# Side-chain replacements in an antibody Fv against a bacterial HPt domain

The binder covered a largely helical surface of a bacterial HPt domain-containing protein. Its light chain (LC) lay over the N-terminal helix and a neighbouring hydrophobic patch, while its heavy chain (HC) gathered around an arginine in an alanine-rich stretch. All structures and binding outcomes here were predicted, and none was measured.

Target sequence: MLNWDYLNEISGGDSEFIAELLNDFLNSAPALLAQIEQAIARDDAAALTRAAHTLKGSARSIGAESLAEYALALEQLGKSGQLANAPEAWQSLSEQWTQLQRYLDAHLQRNAA

Starting Fv: VH: QITLKESGPTLVKPTQTLTLTCSFSGFSLSTTGDQFGWIRQPPGKALEWLALIDWNDNKGHTTSLKTRLTISKDTSKNQVVLTMTNMDPVDTATYYCARDDITSRGAIIPYAIWGQGTTVTVSS VL: ELVLTQPPSVSAAPGQKVTISCSGSSSFLRVHEVSWYQQLPGTAPKLLIYDDNKRPSGIPDRFSGSKSGTSATLGITGLQTGDEADYYCGTEDALRLTYVFGGGTELTVL

Structure prediction before any mutation:
């Protein structure tokens, strides 16, 4: 789910601008998720922190506030070095991403017609 | 102590390609989490961000110059390199490299560490 | 395109306080953290504030940052002649992997 008040404010209601922003996110987010997963598997707190920070900022830029909260949780685990909790937090983030991806795909396909 | 130093030509002719190198001491470029940027400042004018490269080789470039800019890392030499094509007198500036830091409390600090800068003059 | 707007100049006497504003598009600064940089004459920029209001080690507490709505503010109290410098705000665009600086503010200590 997206904060549409935010998206309309930053775009002035320009639906083509919003669609471009959402596509930029869809193009970048999978690599960031993979980087988070790899950082957890390698026990690499610095890599986890950086990738989660970027995903958090990217999610906020499109108004994806719930996904940003899950990314923030991963960023905080990286900052504290508590990577033992990271696999469960990553699972929650991945599920939220799957829901958001379905939502964005549906929205963009309908609006692209 | 981490230090950054920019190096390259101080004089370039219009249309030539500028190559600048940022060298590090007290630090290895293989350190995970690092992000480096290049920023320029024309004489008497504001800072202008140019490009970044992170530890995972992701790159960003300022939109107005993206076709002229290339940023890369050379981990064997512990260097970050900026290339800018088709130089023009308006590109005369001091060029800085800068590095993010991660605090002991895990915060990411954008461009916490800067080199001294190198002045590049572009004249015909 | 994201643009950060700062006043071109501010001035105050030693011991006084000043604020320097940084304004962006109406929503962008609400969701992105702001940093502040000091550039003394003839030197490279130095980080003063990150994460809107946090000071790195070695920055005195007379430097402060805040952010409200679409505007960020650098506050400097107990002005010293050594504070005479240019001050820049900056913020990232995480989605595009870019960064932007404000136009800078020249602080004169009279």
């Amino acid at each position: 789910m997206l904060n549409w008040d935010y998206l309309n404010e930053i775009s002035g209601g320009d639906s083509e601008f919003i669609a471009e922003l959402l596509n930029d996110f869809l193009n970048s987010a999978p690599a960031l998720l993979a980087q988070i997963e790899q950082a957890i598997a390698r026990d690499d707190a610095a890599a986890l922190t950086r990738a989660a920070h970027t995903l958090k900022g990217s999610a906020r830029s499109i108004g994806a506030e719930s996904l940003a909260e899950y990314a923030l949780a991963l960023e905080q685990l990286g900052k504290s070095g508590q990577l033992a909790n990271a696999p469960e937090a990553w699972q929650s983030l991945s599920e939220q991403w799957t829901q958001l991806q379905r939502y964005l795909d549906a929205h963009l396909q309908r609006n692209a017609a | 102590q981490i230090t950054l130093k920019e190096s390259g030509p101080t004089l370039v002719k219009p249309t030539q390609t500028l190559t600048l190198t940022c060298s590090f001491s007290g630090f290895s470029l293989s350190t995970t989490g690092d992000q480096f940027g290049w920023i320029r400042q024309p004489p008497g004018k504001a800072l202008e961000w140019l490009a970044l490269i992170d530890w995972n080789d992701n790159k960003g470039h300022t939109t107005s110059l993206k076709t002229r800019l290339t940023i890369s890392k050379d981990t064997s030499k512990n260097q970050v390199v900026l290339t800018m094509t088709n130089m023009d007198p308006v590109d005369t500036a001091t060029y800085y490299c800068a590095r993010d830091d991660i605090t002991s409390r895990g915060a990411i600090i954008p461009y916490a560490i800067w080199g001294q800068g190198t002045t590049v003059t572009v004249s015909s | 395109e994201l643009v950060l707007t700062q006043p071109p100049s501010v001035s105050a006497a030693p011991g006084q306080k000043v604020t320097i504003s940084c304004s962006g598009s109406s929503s962008f600064l609400r969701v992105h953290e702001v940093s502040w940089y000091q550039q003394l004459p003839g030197t490279a920029p130095k980080l003063l504030i990150y994460d809107d209001n946090k000071r790195p080690s070695g920055i005195p507490d007379r430097f402060s940052g805040s952010k409200s709505g679409t505007s960020a503010t650098l506050g400097i109290t107990g002005l010293q002649t050594g504070d005479e410098a240019d001050y820049y705000c900056g913020t990232e665009d995480a989605l595009r992997l870019t960064y932007v600086f404000g136009g800078g503010t020249e602080l004169t200590v009279l």

Numbering runs sequentially along each chain, with no antibody numbering scheme. Binder residues are marked HC or LC, and unmarked residues belong to the target. Each variant was made from and compared with the reference, the best design up to that point.

## Variant 1: HC I109→Y and LC F28→Y

Neither HC I109 nor LC F28 had a lasting contact with the target. With tyrosine at both positions, computed binding went up, and this variant became the reference.

LC Y28 lay against Y6, I10 and S61 and hydrogen-bonded to S61, while HC Y109 still found no steady partner. The new contacts may have helped, but an indirect effect of HC Y109 on its loop was also possible.

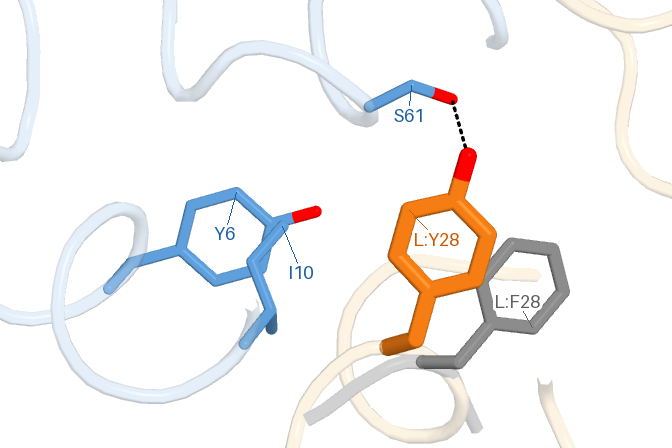
LC F28→Y, with the old side chain in gray, the new one in orange, and target Y6, I10 and S61 in blue. Each close-up shows one of several predicted models, with close polar atoms joined by dashes; some don't hold up in repeat predictions, and the text doesn't count them.

## Variant 2: LC S26→A and LC R96→P

LC S26 grazed I10, and LC R96 rested on F17. Replacing them sent computed binding sharply down, so the reference stayed.

Neither new residue held a contact, and LC Y28 lost S61. Proline restricts the backbone and may have distorted CDR-L3, although its effect was not separated from the alanine's.

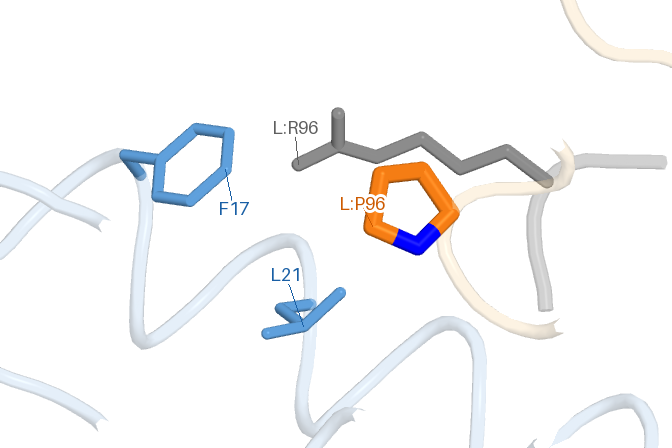
LC R96→P with target F17 and L21.

## Variant 3: LC Y28→W and LC V31→N

LC Y28 touched Y6, I10 and S61, while LC V31 touched Y6 and R60. Computed binding hardly moved, and the pair was not kept.

LC W28 retained only S61, and LC N31 only R60. Salt bridges from LC R30 to E9 and from LC E33 to R60 appeared, perhaps offsetting the lost packing.

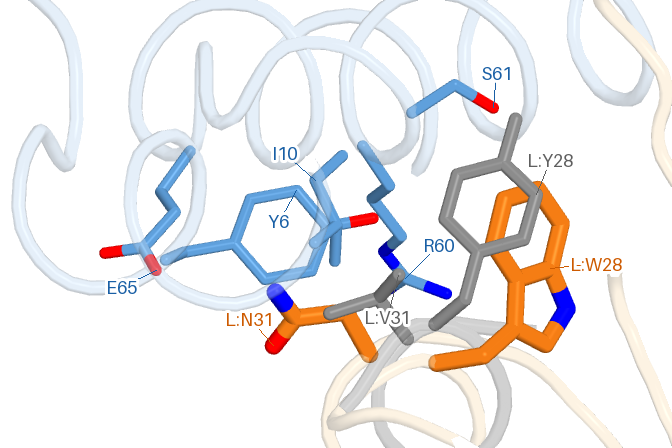
LC Y28→W and LC V31→N with target Y6, I10, R60 and S61.

## Variant 4: HC Q35→M and HC W55→K

Both original residues leaned on R50, with HC Q35 also hydrogen-bonding to it. Computed binding went down, and the variant was dropped.

HC M35 kept the packing without the hydrogen bond. HC K55 left R50 and formed a salt bridge with D44, but sat near the positive R42. Poorer support for R50 and charge repulsion probably outweighed the new bridge.

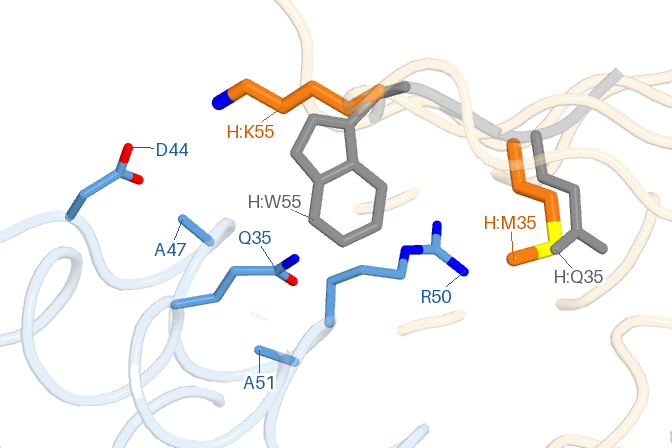
HC W55→K and HC Q35→M with target Q35, D44, A47 and R50.

## Variant 5: HC I108→T and LC H32→Q

HC I108 lay against R50 and H53, and LC H32 packed against S61 and hydrogen-bonded to it. The replacements left computed binding about level, and the reference stood.

HC T108 gave up H53 but hydrogen-bonded to R50, while LC Q32 only brushed G57, R60 and S61. The new polar contact may have helped balance the losses.

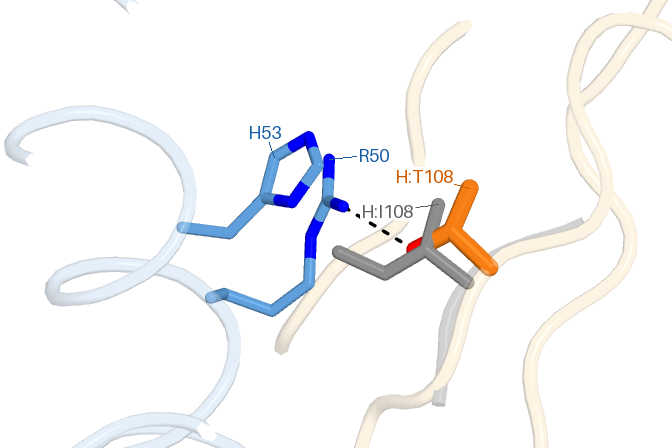
HC I108→T with target R50 and H53.

## Variant 6: LC S27→D and LC R30→K

LC S27 hydrogen-bonded to E9, whereas LC R30 only skimmed N3 and Y6. No clear change in computed binding followed, and neither replacement was retained.

LC D27 packed against Y6 and E9, and LC K30 had no stable contact. Placing an acid beside E9 should be unfavorable, but the added packing may have compensated.

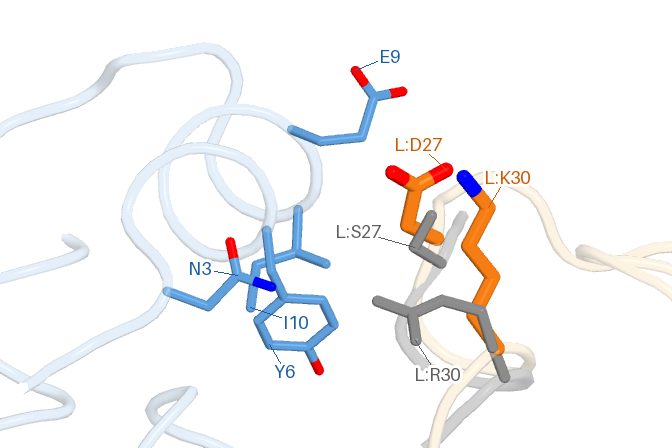
LC S27→D and LC R30→K with target N3, Y6, E9 and I10.

## Variant 7: HC R105→Y and LC D93→G

HC R105 stretched along K79, S80 and G81, hydrogen-bonding to the S80 backbone and, through its own backbone, to T49. LC D93 just reached S61. Computed binding went far down, leaving the reference in place.

HC Y105 made only glancing contacts with G78, K79 and S80, and LC G93 remained marginal at S61. Both LC Y28 and LC H32 lost their hydrogen bonds to S61. Losing the arginine's reach, loosening CDR-L3 with glycine, or both could explain the fall.

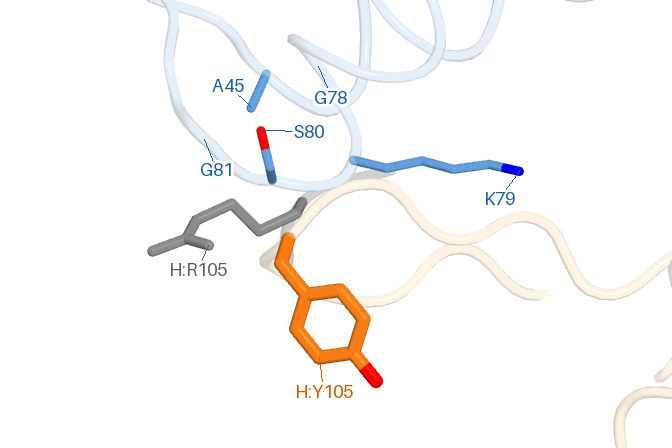
HC R105→Y with target G78, K79, S80 and G81.

## Variant 8: HC T32→D and LC L95→N

HC T32 touched A47, and LC L95 nestled among L21, D24, F25, S58 and S61. This pair drove computed binding steeply down and was discarded.

HC D32 had no steady partner, and LC N95 kept only F25 and S58. Asparagine is near leucine in size but polar, so it probably suited the hydrophobic patch poorly. The aspartate may have added to the cost.

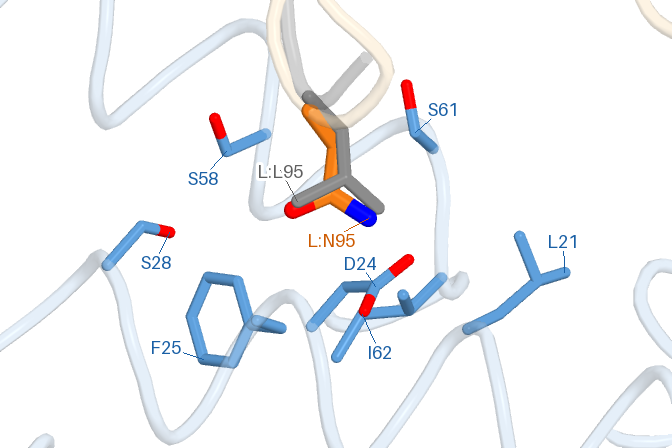
LC L95→N with target L21, D24, F25, S58 and S61.

## Variant 9: HC G33→Y and LC A94→V

HC G33 offered only a backbone hydrogen bond to R50, and LC A94 sat on G57. With the larger side chains, computed binding went up, giving a new reference.

HC Y33 preserved the backbone bond, packed against D44, A47 and R50, and hydrogen-bonded to R42 and D44. LC V94 stayed on G57, and LC R30 gained a salt bridge to E9. A side chain long enough to reach D44 and A47 plausibly helped, though the valine's share was unknown.

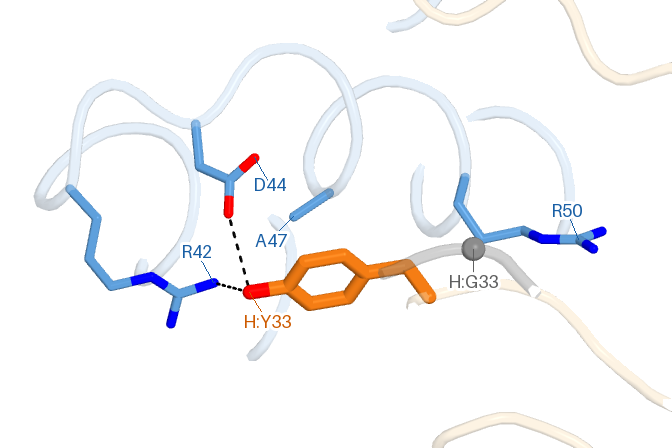
HC G33→Y with target R42, D44, A47 and R50.

## Variant 10: LC V31→Q and LC L95→R

LC V31 contacted Y6 and R60, while LC L95 occupied the patch around L21 and F25. Computed binding went down by a wide margin, and the reference was unchanged.

The complex could not be modelled reliably, so no new contacts could be assigned. A long, charged arginine would be expected to fit the hydrophobic patch badly, but that inference rested on chemistry alone.

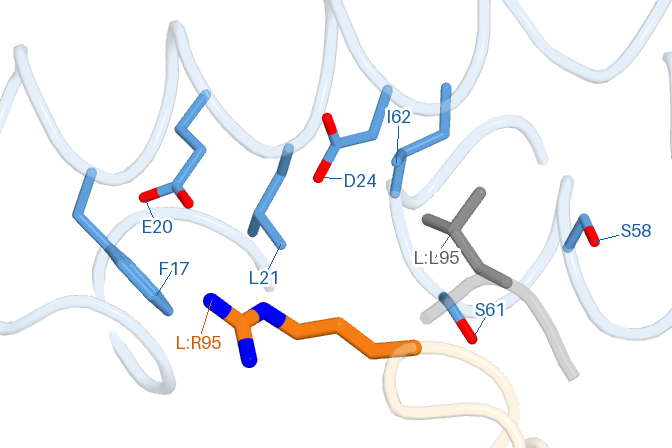
LC L95→R with target F17, L21, D24, S58 and S61.

## Variant 11: LC S27→M and LC L95→W

LC S27 touched and hydrogen-bonded to E9, and LC L95 spanned L21, D24, F25, S58 and S61. The replacements took computed binding a long way down and were set aside.

LC M27 lay on Y6 and E9 without the hydrogen bond. LC W95 touched I10, L21 and S61 and bonded to the S61 backbone, but lost D24, F25 and S58. Tryptophan was probably too bulky for the leucine's place, suggesting that shape mattered alongside hydrophobicity.

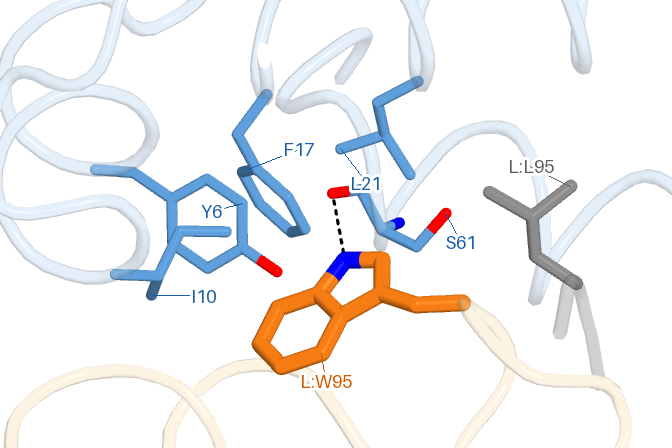
LC L95→W, with the old binder overlaid on the new pose, beside target I10, L21 and S61.

## Variant 12: HC Y33→R and HC D34→H

HC Y33 engaged R42, D44, A47 and R50, while HC D34 only grazed R50. Computed binding held roughly steady, so the reference remained.

HC R33 kept A47 and the backbone bond to R50, and formed a salt bridge with D44 despite lying near R42. HC H34 hydrogen-bonded to R50. One set of polar contacts apparently substituted for another.

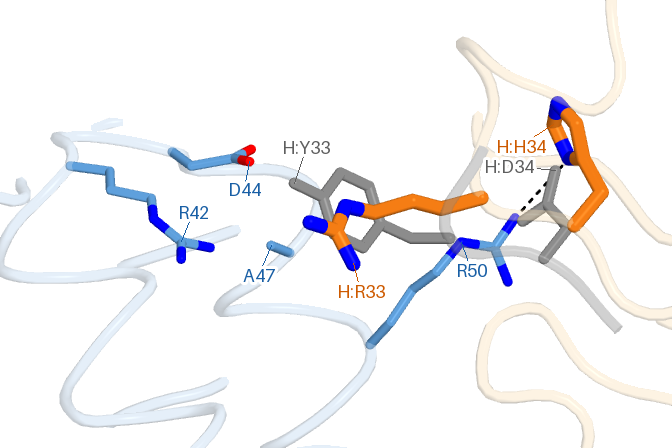
HC Y33→R and HC D34→H with target R42, D44, A47 and R50.

## Variant 13: HC I102→L and LC Y28→F

HC I102 rested on A46, and LC Y28 on Y6, I10 and S61. The result was essentially unchanged computed binding, and the pair was not carried forward.

HC L102 kept A46, whereas LC F28 only brushed I10. LC H32 picked up packing and a hydrogen bond at S61. Either that compensated, or the tyrosine's contacts had contributed little.

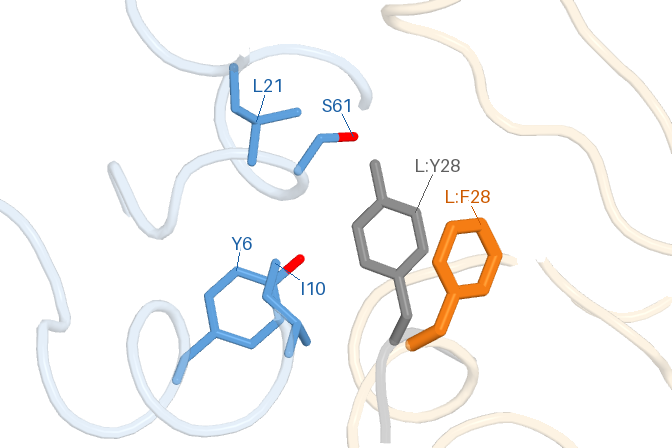
LC Y28→F with target Y6, I10, L21 and S61.

## Variant 14: HC A107→P and LC Y28→E

HC A107 lightly touched K79, and LC Y28 lay against Y6, I10 and S61. Here computed binding went up, and the variant took over as the reference.

LC E28 kept only I10, and HC P107 still just skimmed K79, so their own contacts did not explain the gain. Nearby, HC G106 formed a backbone-to-backbone hydrogen bond with K79, and HC I102 reached T49. Proline may have steadied CDR-H3, but neither replacement was tested alone.

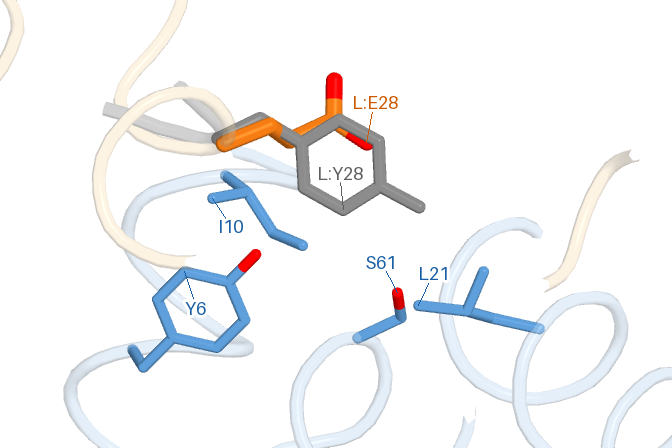
LC Y28→E with target Y6, I10, L21 and S61.

## Variant 15: HC D100→A and LC R30→H

HC D100 packed against R50 and formed a salt bridge with it, while LC R30 bridged to E9. Computed binding went down heavily, and the reference was kept.

Neither new residue held the target. The salt bridge from HC D34 to R50 and the bond from HC G106 to K79 also disappeared. Removing charge pairs from both chains was the likely cause, though their separate costs were unresolved.

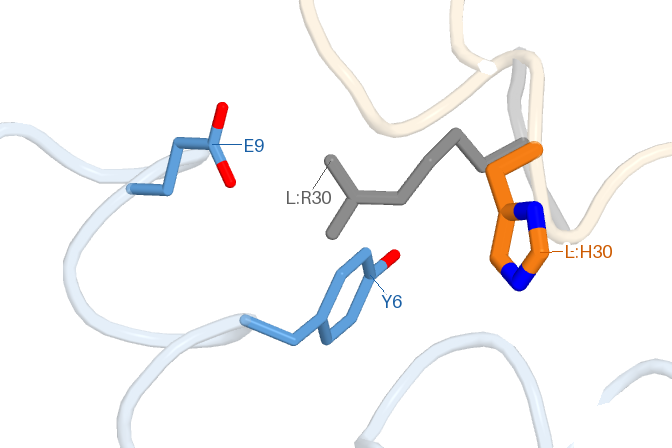
LC R30→H with target Y6 and E9.

## The resulting design and what the predictions favored

Variant 14 was the best overall, carrying HC G33→Y, HC A107→P, HC I109→Y, LC F28→E and LC A94→V. Its computed binding had gone far up from the start, and its interface was modelled with confidence.

Final Fv: VH: QITLKESGPTLVKPTQTLTLTCSFSGFSLSTTYDQFGWIRQPPGKALEWLALIDWNDNKGHTTSLKTRLTISKDTSKNQVVLTMTNMDPVDTATYYCARDDITSRGPIYPYAIWGQGTTVTVSS VL: ELVLTQPPSVSAAPGQKVTISCSGSSSELRVHEVSWYQQLPGTAPKLLIYDDNKRPSGIPDRFSGSKSGTSATLGITGLQTGDEADYYCGTEDVLRLTYVFGGGTELTVL

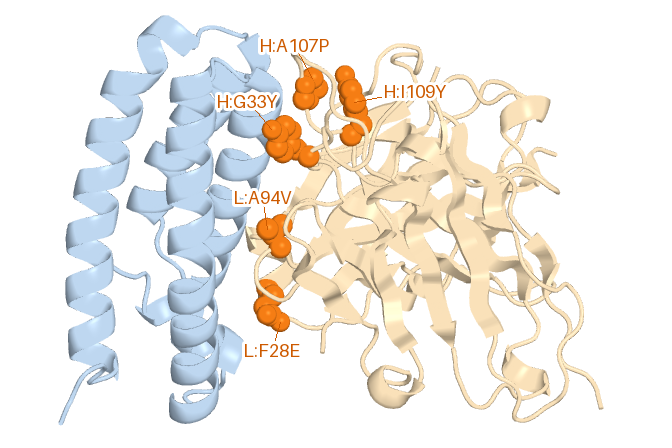
The whole final complex, with the target in pale blue, the binder in pale orange, and side chains that differ from the start as orange spheres.

The predictions favored a medium-sized hydrophobic side chain, leucine, at LC 95 against L21 and F25. They also favored surrounding R50 with the acids HC D34 and HC D100 and with packing from HC W55 and HC I108. At HC 33, a long side chain able to bond to D44 suited the surface, with tyrosine and arginine variants faring alike. Toward the edges, the best design paired LC R30 with E9 and LC E33 with K56, and laid a proline-containing CDR-H3 beside K79 to G81. LC 28 tolerated varied side chains.

Because replacements came in pairs, the cautions for single positions remained inferences. The predictions argued most consistently against polar, charged or bulky replacements at LC 95. They also disfavored variants that put proline at LC 96 or glycine at LC 93, replaced HC R105 with tyrosine or HC W55 with lysine, or removed the salt bridges to R50 and E9 together.